The target is an HNH nuclease domain-containing protein, possibly a single domain of it.

Target sequence: MKYAKPKRINQVSKKRQEDNEIYKVIRQEFLSKEYNQKCFIEQCNKQATTIEHTRGRVGYADDWARENGITLFLDVRFWKPCCLEHNLELERNPELSKQYQLSRIHGGKKE

Starting nanobody, numbered sequentially along the chain: EVQLVESGGGVVQPGGSLRLSCVASRITIDDNAMAWYRQTPGNQRDWLATINGRGIAKYADSVKGRFTVSRDNAKNTVYLQMNSLRPEDTALYYCRDFVPGYWGQGTLVTVSS

Predicted structure:
């Protein structure tokens, strides 16, 4: 398509498409690690079946990540193993998200 | 200290082939996904291929069908076989792991007549 049409935009950028392909490869490996078998939420004993992106998925965590093209989506430093229930709850419960020092929208540093 | 060391770069004519190697030290790659990237001056590093610990690989569209990533865990080494090379493949090639996320120093590939 040589000219994008404004009202039917369902395409993702090349970078996001590539990040999704990388994600497909490394997601299952991350969740298969012995130390990632349980949900990271304290007192939760459910099996982790998803990844909580604790600094969000958009942007870069720091200058090192930006220089190397490592988006927050794939910055494994900030991945935590999570059960589906808590993964969904963290989206809708700002107090729980704050308790774990998470960013829900943008990457950022926490002290 | 963990090191990833790339080798196998060089000068090759268009249509040629090269095999790059990345040898890890002080970390085993057995359970780690590994990837190849490349970089031209003034640009971010571009992803090329990733291979997980079970040998499942994915490729960027620009190299799919021409490049093949593989691993030999006994040698603690990951490879990038590059076929049908083009001038636009000229770049510094890096390997990396994802956890914790080390990079090699890079090996230069120049595709030129």
């Amino acid at each position: 398509m040589k000219y994008a049409k404004p009202k039917r935009i369902n395409q993702v950028s090349k970078k996001r498409q590539e990040d999704n392909e990388i994600y497909k490869v490394i997601r299952q490996e991350f969740l298969s690690k012995e130390y990632n078998q349980k949900c990271f939420i304290e007192q939760c004993n459910k099996q982790a079946t998803t990844i909580e992106h604790t600094r969000g998925r958009v942007g870069y965590a720091d200058d090192w990540a930006r220089e190397n093209g490592i988006t927050l989506f794939l910055d494994v430093r900030f991945w935590k193993p999570c059960c589906l229930e808590h993964n969904l709850e963290l989206e809708r419960n700002p107090e729980l998200s704050k308790q774990y020092q998470l960013s829900r929208i943008h990457g950022g540093k926490k002290e | 200290e963990v090191q990833l060391v790339e080798s196998g770069g060089g000068v090759v004519q268009p249509g040629g082939s090269l095999r790059l190697s990345c040898v890890a030290s002080r970390i085993t790659i057995d359970d780690n996904a590994m990837a190849w990237y490349r970089q031209t001056p003034g640009n971010q590093r571009d992803w090329l291929a990733t291979i997980n610990g079970r040998g499942i690989a994915k490729y960027a569209d620009s190299v799919k069908g021409r490049f093949t990533v593989s691993r030999d865990n006994a040698k603690n080494t990951v490879y990038l076989q590059m076929n049908s090379l083009r001038p636009e493949d000229t770049a510094l090639y890096y390997c990396r792991d994802f956890v914790p996320g080390y990079w090699g120093q890079g090996t230069l590939v120049t595709v030129s007549s």

All structures here are modelled, and every effect on binding is a prediction rather than a measurement.

## Trial 1: Thr50Asp/Gly53Arg

Both mutations fall in the binder's CDR2, where Thr50 packs against target Val25 and the Gly53 backbone hydrogen-bonds to target Glu29. Against the template (the best design so far, here the starting one), predicted binding is much weaker. The variant has no reliable bound pose. A charge beside valine may be costly, as may bulk in place of glycine, but the two effects cannot be separated.

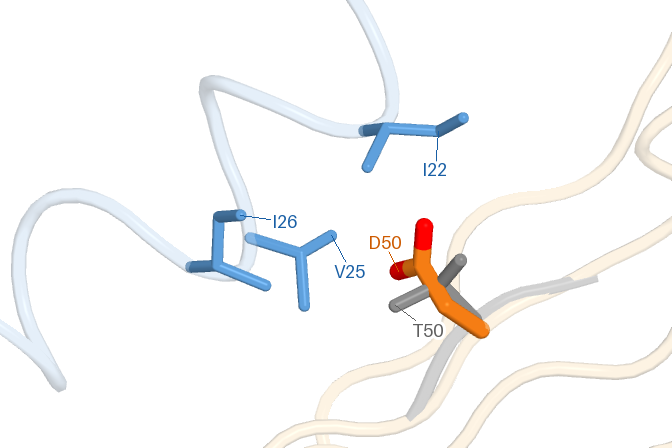
Thr50Asp, laid onto the template's pose near target Ile22, Val25 and Ile26, with the old side chain gray, the new one orange and target residues blue. Dashes in these pictures mark polar contacts in a single prediction; the text follows the consensus of the predictions, so the two can differ.

## Trial 2: Lys58Tyr/Phe98Ile

Lys58 in CDR2 lies against target Glu21 and Val25, forming a salt bridge with the glutamate, while Phe98 in CDR3 rests on target Ile22 and Ile26. Computed binding is weaker for the pair, and the model settles on no clear arrangement. Losing either the positive charge or the broad ring over the isoleucines could be responsible.

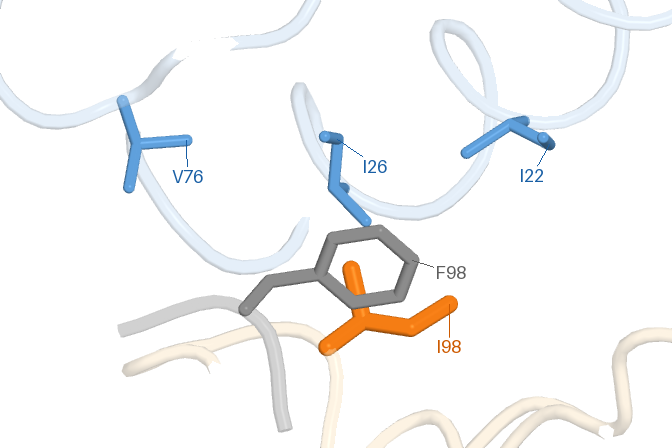
Phe98Ile with target Ile22, Ile26 and Val76.

## Trial 3: Thr50Ser/Phe98Leu

This trial shrinks the binder side chains that meet target Val25 (Thr50) and target Ile22 and Ile26 (Phe98). With the template as the baseline, it lowers predicted affinity, and its placement on the target is uncertain. Serine lacks threonine's methyl group and leucine offers less surface than phenylalanine, so this nonpolar face of the helix is plausibly less well covered.

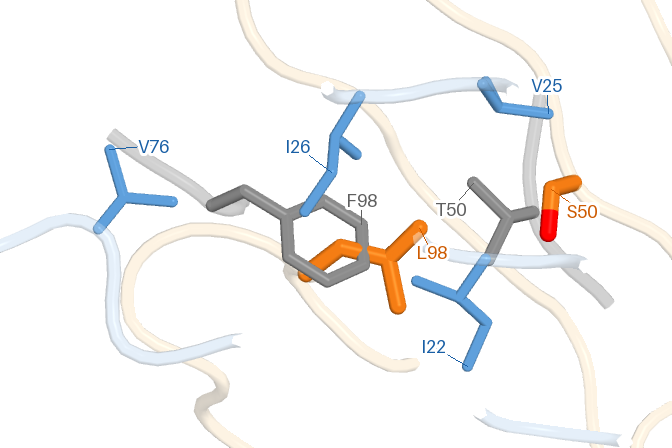
Phe98Leu and Thr50Ser with target Ile22, Val25, Ile26 and Val76.

## Trial 4: Asp31Tyr/Asn52Leu

Asp31 in CDR1 hydrogen-bonds through its backbone to target Lys33, and Asn52 in CDR2 sits against target Val25. Compared with the template, the variant is predicted to be weaker. No dependable pose emerges. Leucine might seem a natural partner for valine, and a backbone bond need not depend on the side chain, so the original contacts do not explain the loss.

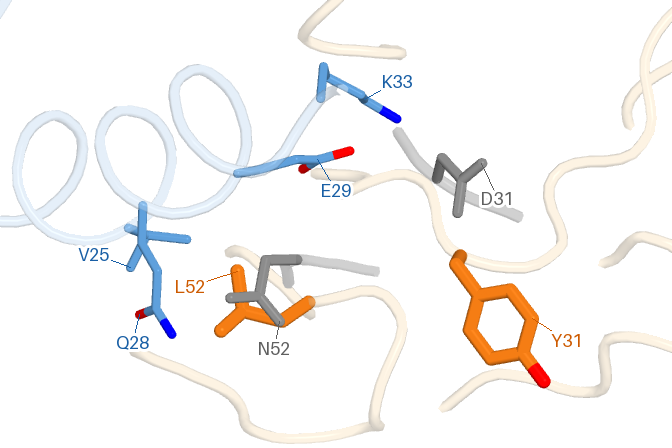
Asn52Leu and Asp31Tyr with target Val25, Gln28, Glu29 and Lys33.

## Trial 5: Thr50Ser/Arg96Lys

Thr50 contacts target Val25, and Arg96 in CDR3 leans on Ile70 in a target loop. The computation gives weaker binding to the target, without a well-defined complex. Both mutations are conservative and the charge is preserved, which suggests that side-chain shape matters at one or both sites.

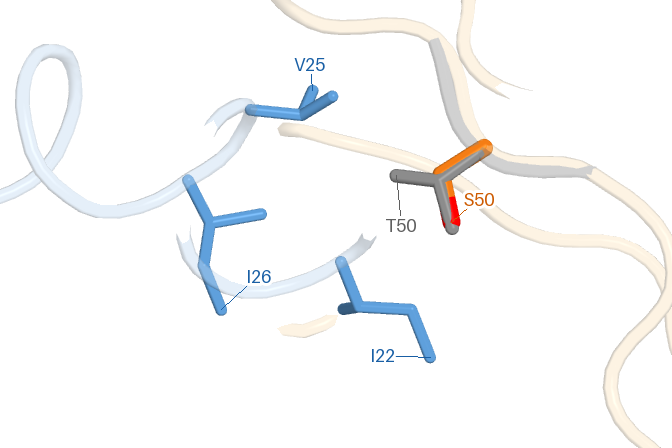
Thr50Ser, laid onto the template's pose near target Ile22, Val25 and Ile26.

## Trial 6: Arg96Lys/Phe98Ile

These CDR3 mutations replace the arginine on target Ile70 and the ring on target Ile22 and Ile26. Relative to the template, they reduce modelled affinity, and the binding mode is unresolved. Thinner nonpolar packing is a possible cause. Each mutation has appeared before, but only with a partner, so neither can be singled out.

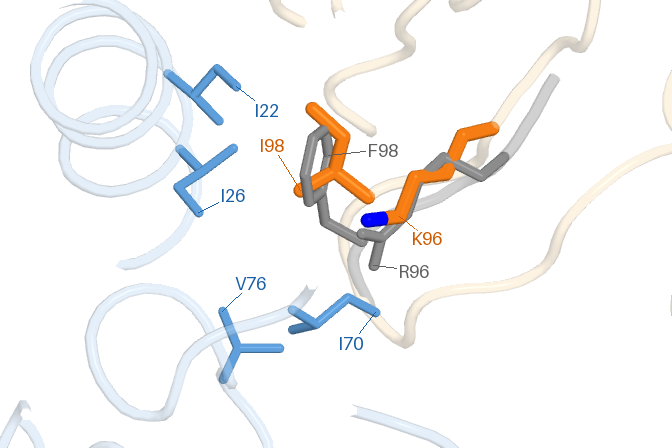
Phe98Ile and Arg96Lys with target Ile22, Ile26, Ile70 and Val76.

## Trial 7: Arg96Ser/Phe98Trp

Here Arg96, beside target Ile70, becomes much shorter, while Phe98, over target Ile22 and Ile26, gains a larger ring. Set against the template, predicted binding is weaker. The model cannot place the variant with confidence. Tryptophan may be too large for the site, or serine may leave Ile70 uncovered.

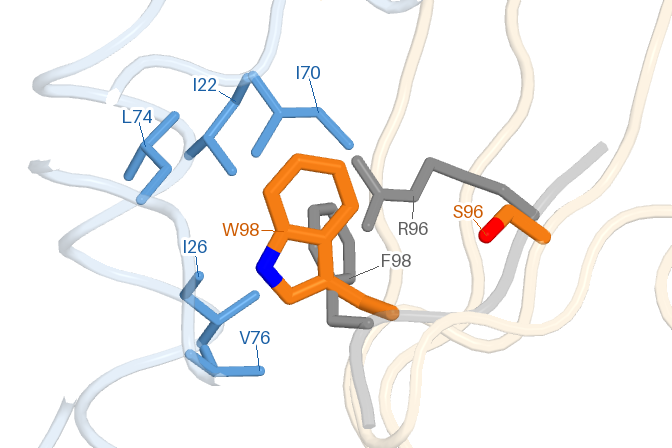
Phe98Trp and Arg96Ser with target Ile22, Ile26, Ile70, Leu74 and Val76.

## Trial 8: Lys58His

This mutation replaces the binder lysine that pairs with target Glu21 and packs against both it and Val25. Computed binding is essentially unaltered. His58 keeps the Val25 contact but loses Glu21, and CDR1 gives up its backbone bonds to target Lys33 and Glu29 and its packing on Ile26. The contacts do not explain why these losses cost so little, but the salt bridge appears dispensable. The template retains Lys58.

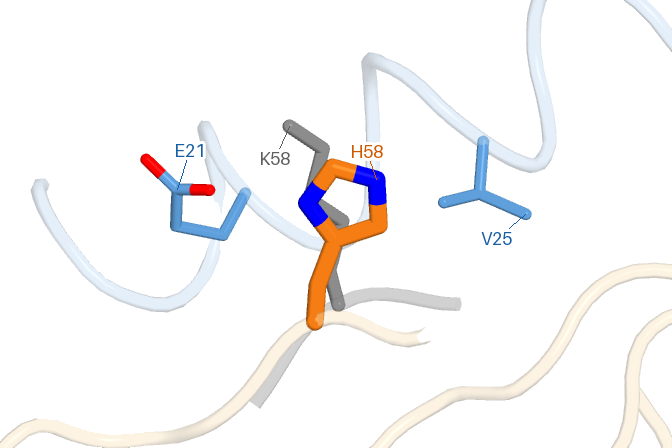
Lys58His with target Glu21 and Val25.

## Trial 9: Asn32Glu/Asn52Gln/Arg96Asn/Phe98Tyr

All three CDRs change. The Asn32 backbone bonds to target Glu29, Asn52 meets Val25, Arg96 meets Ile70, and Phe98 covers Ile22 and Ile26. Taking the template as the baseline, predicted affinity falls sharply, and no trustworthy pose is found. Repulsion between the new Glu32 and target Glu29 is one candidate, although any of the four mutations could contribute.

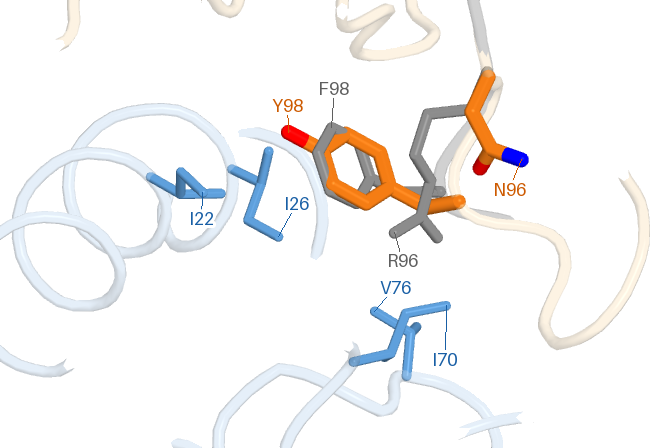
Phe98Tyr and Arg96Asn, laid onto the template's pose near target Ile22, Ile26, Ile70 and Val76.

## Trial 10: Ala33Met/Thr50Arg/Ile51Trp/Gly53Arg

Binder Ala33 packs against target Ile26 and, like Gly53, makes a backbone bond to target Glu29. Thr50 rests on target Val25, which Ile51 only grazes. Versus the template, the modelled interaction is weaker, and its geometry is uncertain. Every replacement is larger, so crowding may keep the binder's backbone from approaching the helix.

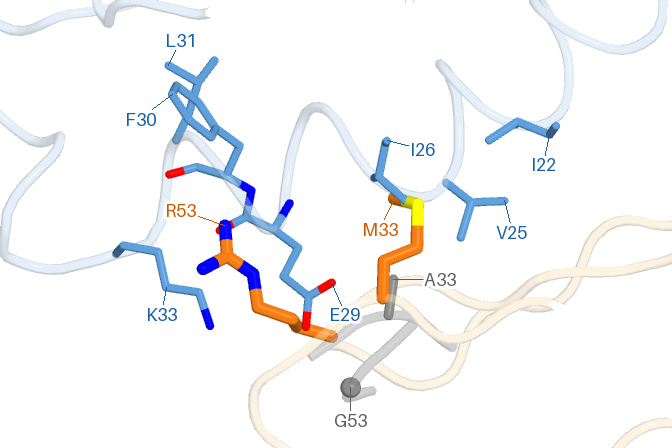
Gly53Arg and Ala33Met, laid onto the template's pose near target residues including Val25, Ile26 and Glu29.

## Trial 11: Val99Asp

Val99 in CDR3 makes a nonpolar contact with Val76 in a target loop. The computed result is tighter binding to the target. Asp99 still packs against Val76 and adds a salt bridge to target Lys33, while framework Gln44 loses its hydrogen bond to target Tyr60. The gain probably comes from adding a complementary charge without sacrificing the packing. This variant becomes the template.

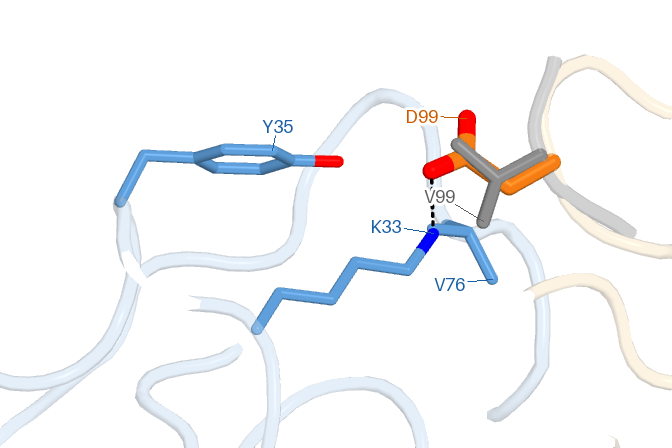
Val99Asp with target Lys33, Tyr35 and Val76.

## Trial 12: Ala57Phe/Phe98Tyr

Ala57 in CDR2 has no consistent contact with the target, whereas Phe98 lies on target Ile22 and Ile26. With the new template as the baseline, the pair raises predicted affinity. Tyr98 keeps both isoleucine contacts, and Phe57 only brushes target Val25. Binder Asn52 now packs against target Glu29, while Lys58 comes near the like-charged target Lys24. CDR2 may be seated slightly differently, but neither mutation can be credited alone. Both are carried forward.

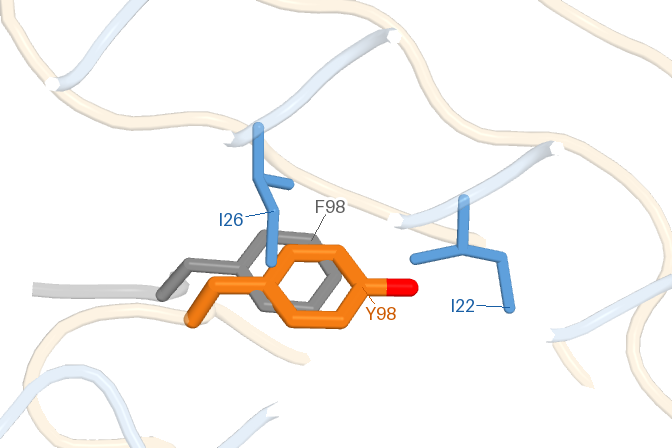
Phe98Tyr with target Ile22 and Ile26.

## Trial 13: Asn52Arg/Ile56Met/Tyr98Arg/Gly101Ala

Binder Asn52 now hydrogen-bonds to target Gln28 and the Val25 backbone, and packs against Val25 and Glu29. Tyr98 covers target Ile22 and Ile26. Ile56 lightly touches target Val25 and Gln28, as Gly101 does Trp64 and Ile70. Against the template, predicted binding is far weaker, with no settled pose. Arginine is probably too long to reproduce the bonds of Asn52 and too polar to cover the isoleucines, though neither effect is isolated.

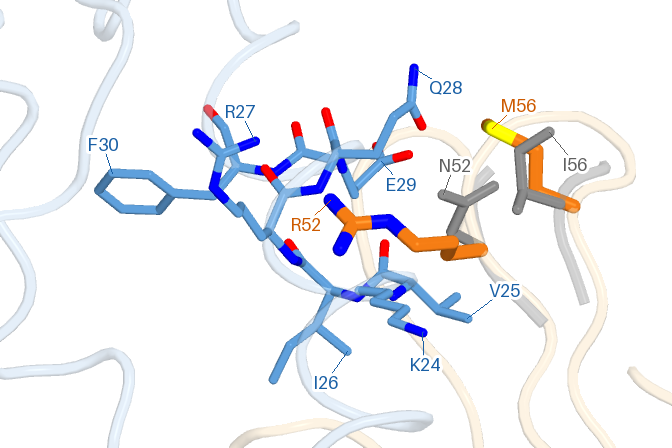
Asn52Arg and Ile56Met, laid onto the template's pose near target residues including Val25, Gln28 and Glu29.

## Trial 14: Asn32Glu/Ile51Thr/Tyr98Asp/Asp99Glu

Binder Asn32 and Ile51 make only marginal contact with target Glu29 and Val25, respectively. Tyr98 sits on the target's isoleucine pair, and Asp99 engages target Lys33 and Val76. Computed binding is much weaker, and the complex is poorly defined. A carboxylate at position 98 would lose hydration against a nonpolar surface, and Glu32 could repel target Glu29. Either may contribute.

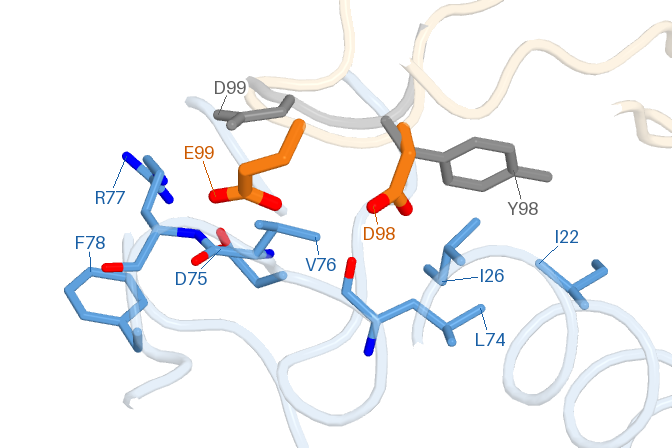
Tyr98Asp and Asp99Glu, laid onto the template's pose near target residues including Ile22, Ile26 and Val76.

## Trial 15: Arg96Trp

In the current template, binder Arg96 scarcely reaches target Ile70. From that baseline, tryptophan lowers predicted affinity. The ring packs against target Trp64 and Ile70, and binder Asn32 gains a hydrogen bond to target Lys33. However, Asp99 loses its salt bridge, and framework Trp47 no longer packs against target Glu21. The ring may gain its local contacts by shifting the binder at the expense of the wider fit.

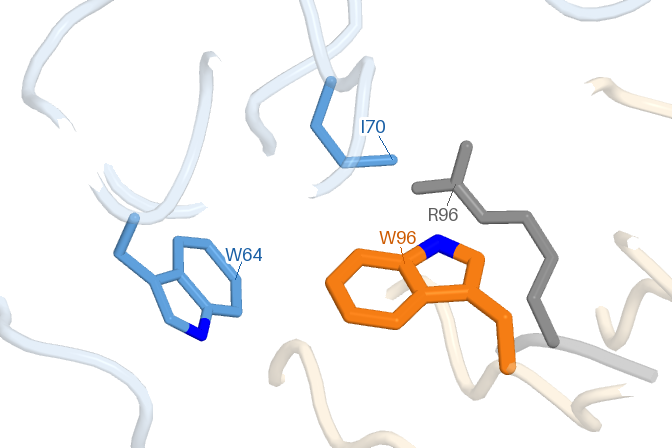
Arg96Trp with target Trp64 and Ile70.

## Trial 16: Gly53Ser

Binder Gly53 meets target Glu29 through a backbone hydrogen bond. Serine and the template are predicted to be roughly equivalent. Ser53 bonds to Glu29 through its side chain, and binder Ala33 regains a backbone bond to the same glutamate, but Asp99 loses both target Lys33 and Val76. Gains and losses seem to cancel, and the template is unchanged.

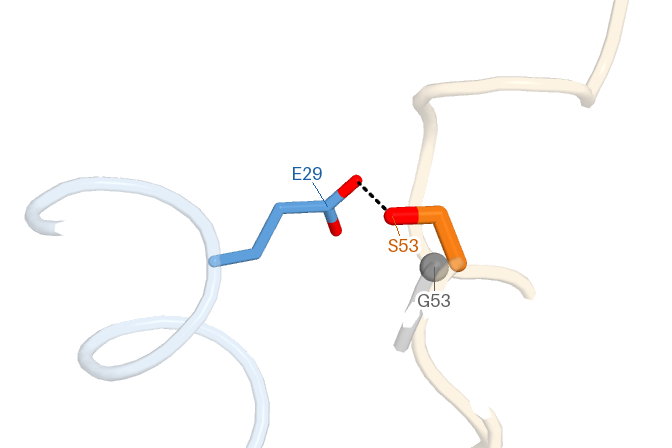
Gly53Ser with target Glu29.

## Trial 17: Asp31Gln/Gly53Ser/Arg54Leu/Ile56Thr

Binder Asp31 and Gly53 make backbone bonds to target Lys33 and Glu29, respectively. Arg54 lies against target Ser32, and Ile56 just reaches target Val25 and Gln28. The computation gives tighter binding, and all four mutations enter the template.

Gln31 keeps the backbone bond, Ser53 holds Glu29 through both backbone and side chain, and Ala33 again bonds to Glu29. Leu54 packs against target Gln28, to which Thr56 hydrogen-bonds. Binder Lys58 is no longer near target Lys24, although the Asp99 salt bridge disappears. Since Gly53Ser alone made little difference, the gain probably needs at least one of its partners, with the closer engagement of Gln28 a plausible source.

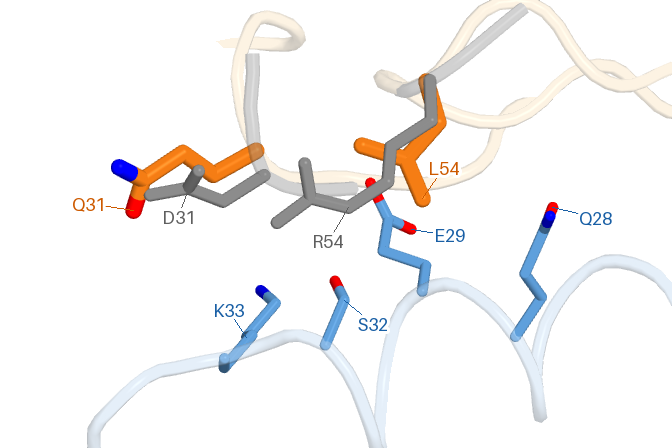
Arg54Leu and Asp31Gln with target Gln28, Glu29, Ser32 and Lys33.

## Trial 18: Asn32Leu

Asn32 in CDR1 makes only glancing contact with target Glu29. Leucine keeps predicted affinity at about the template's level and touches Glu29 just as lightly. Binder Ala33 loses its backbone bond to that residue, and Lys58 again approaches target Lys24. Position 32 seems to contribute little through either uncharged side chain, and Asn32 is retained.

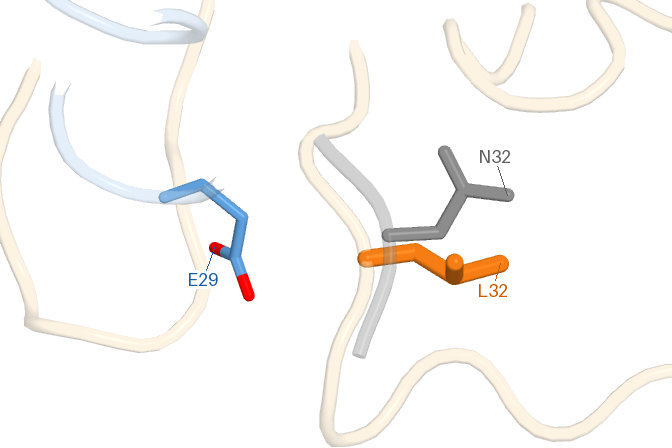
Asn32Leu with target Glu29.

## Trial 19: Lys58Tyr

Binder Lys58 still packs against target Glu21 and Val25 and forms its salt bridge with Glu21. Compared with the template, the tyrosine variant is predicted to be much weaker. Tyr58 touches Glu21 but loses the salt bridge and Val25, and binder Trp47 loses its own Glu21 contact. Histidine also gave up the salt bridge, at little cost in an earlier template, so charge alone is an unlikely explanation. The larger ring may disrupt packing on the helix.

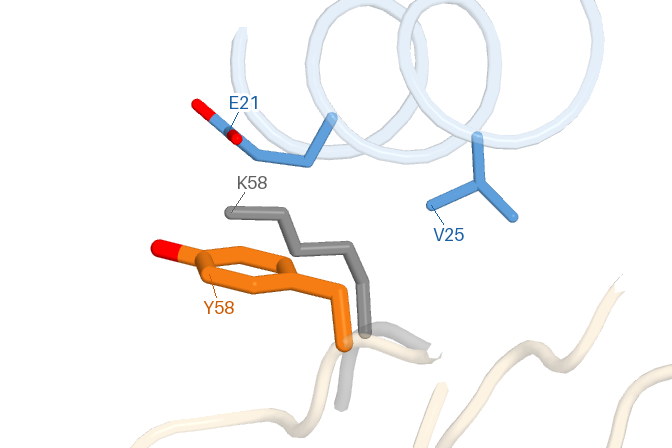
Lys58Tyr with target Glu21 and Val25.

## The resulting design

The best design is that of trial 17, which differs from the start by Asp31Gln/Gly53Ser/Arg54Leu/Ile56Thr/Ala57Phe/Phe98Tyr/Val99Asp. It is predicted to bind far more strongly than the starting nanobody, and its modelled interface carries moderate confidence.

Final sequence: EVQLVESGGGVVQPGGSLRLSCVASRITIDQNAMAWYRQTPGNQRDWLATINSLGTFKYADSVKGRFTVSRDNAKNTVYLQMNSLRPEDTALYYCRDYDPGYWGQGTLVTVSS

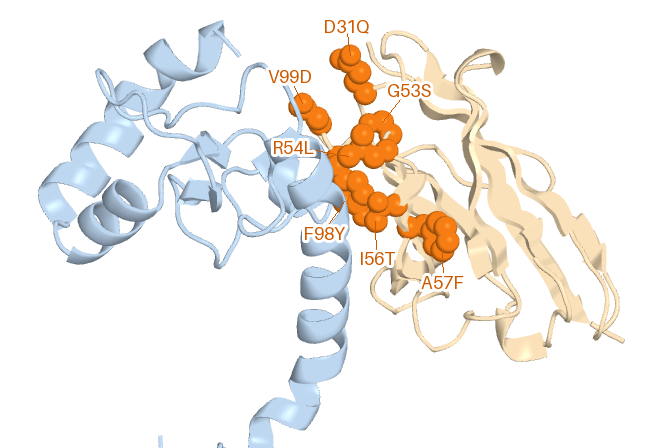
The whole final complex, with the target pale blue, the binder pale orange and side chains that differ from the start as orange spheres.

## What the target asks of a binder

The predictions favor close coverage of the target helix from Glu18 to Glu29. Its nonpolar face suits an aromatic residue at binder position 98, over Ile22 and Ile26, with compact Ala33 and Thr50 on Ile26 and Val25. Binder Trp47 covers Glu18, Glu21 and Ile22, and position 58 favors lysine or histidine in contact with Val25.

Target Gln28 and Glu29 suit small hydrogen-bonding partners, namely binder Asn52, Ser53 and Thr56, with Leu54 packed alongside. At the margins, the binder's Gln31 backbone holds target Lys33, while Tyr102 and Trp103 meet target Trp64 and Asn68. Aspartate is favored over valine at position 99, although its salt bridge does not persist in the final model.

The predictions most clearly disfavor Tyr58 and Trp96, each tested alone. With less certainty, because they were tested only in combination, they also argue against aliphatic or charged residues at position 98, glutamate at 32, arginine at 53, and replacing Thr50 or Asn52.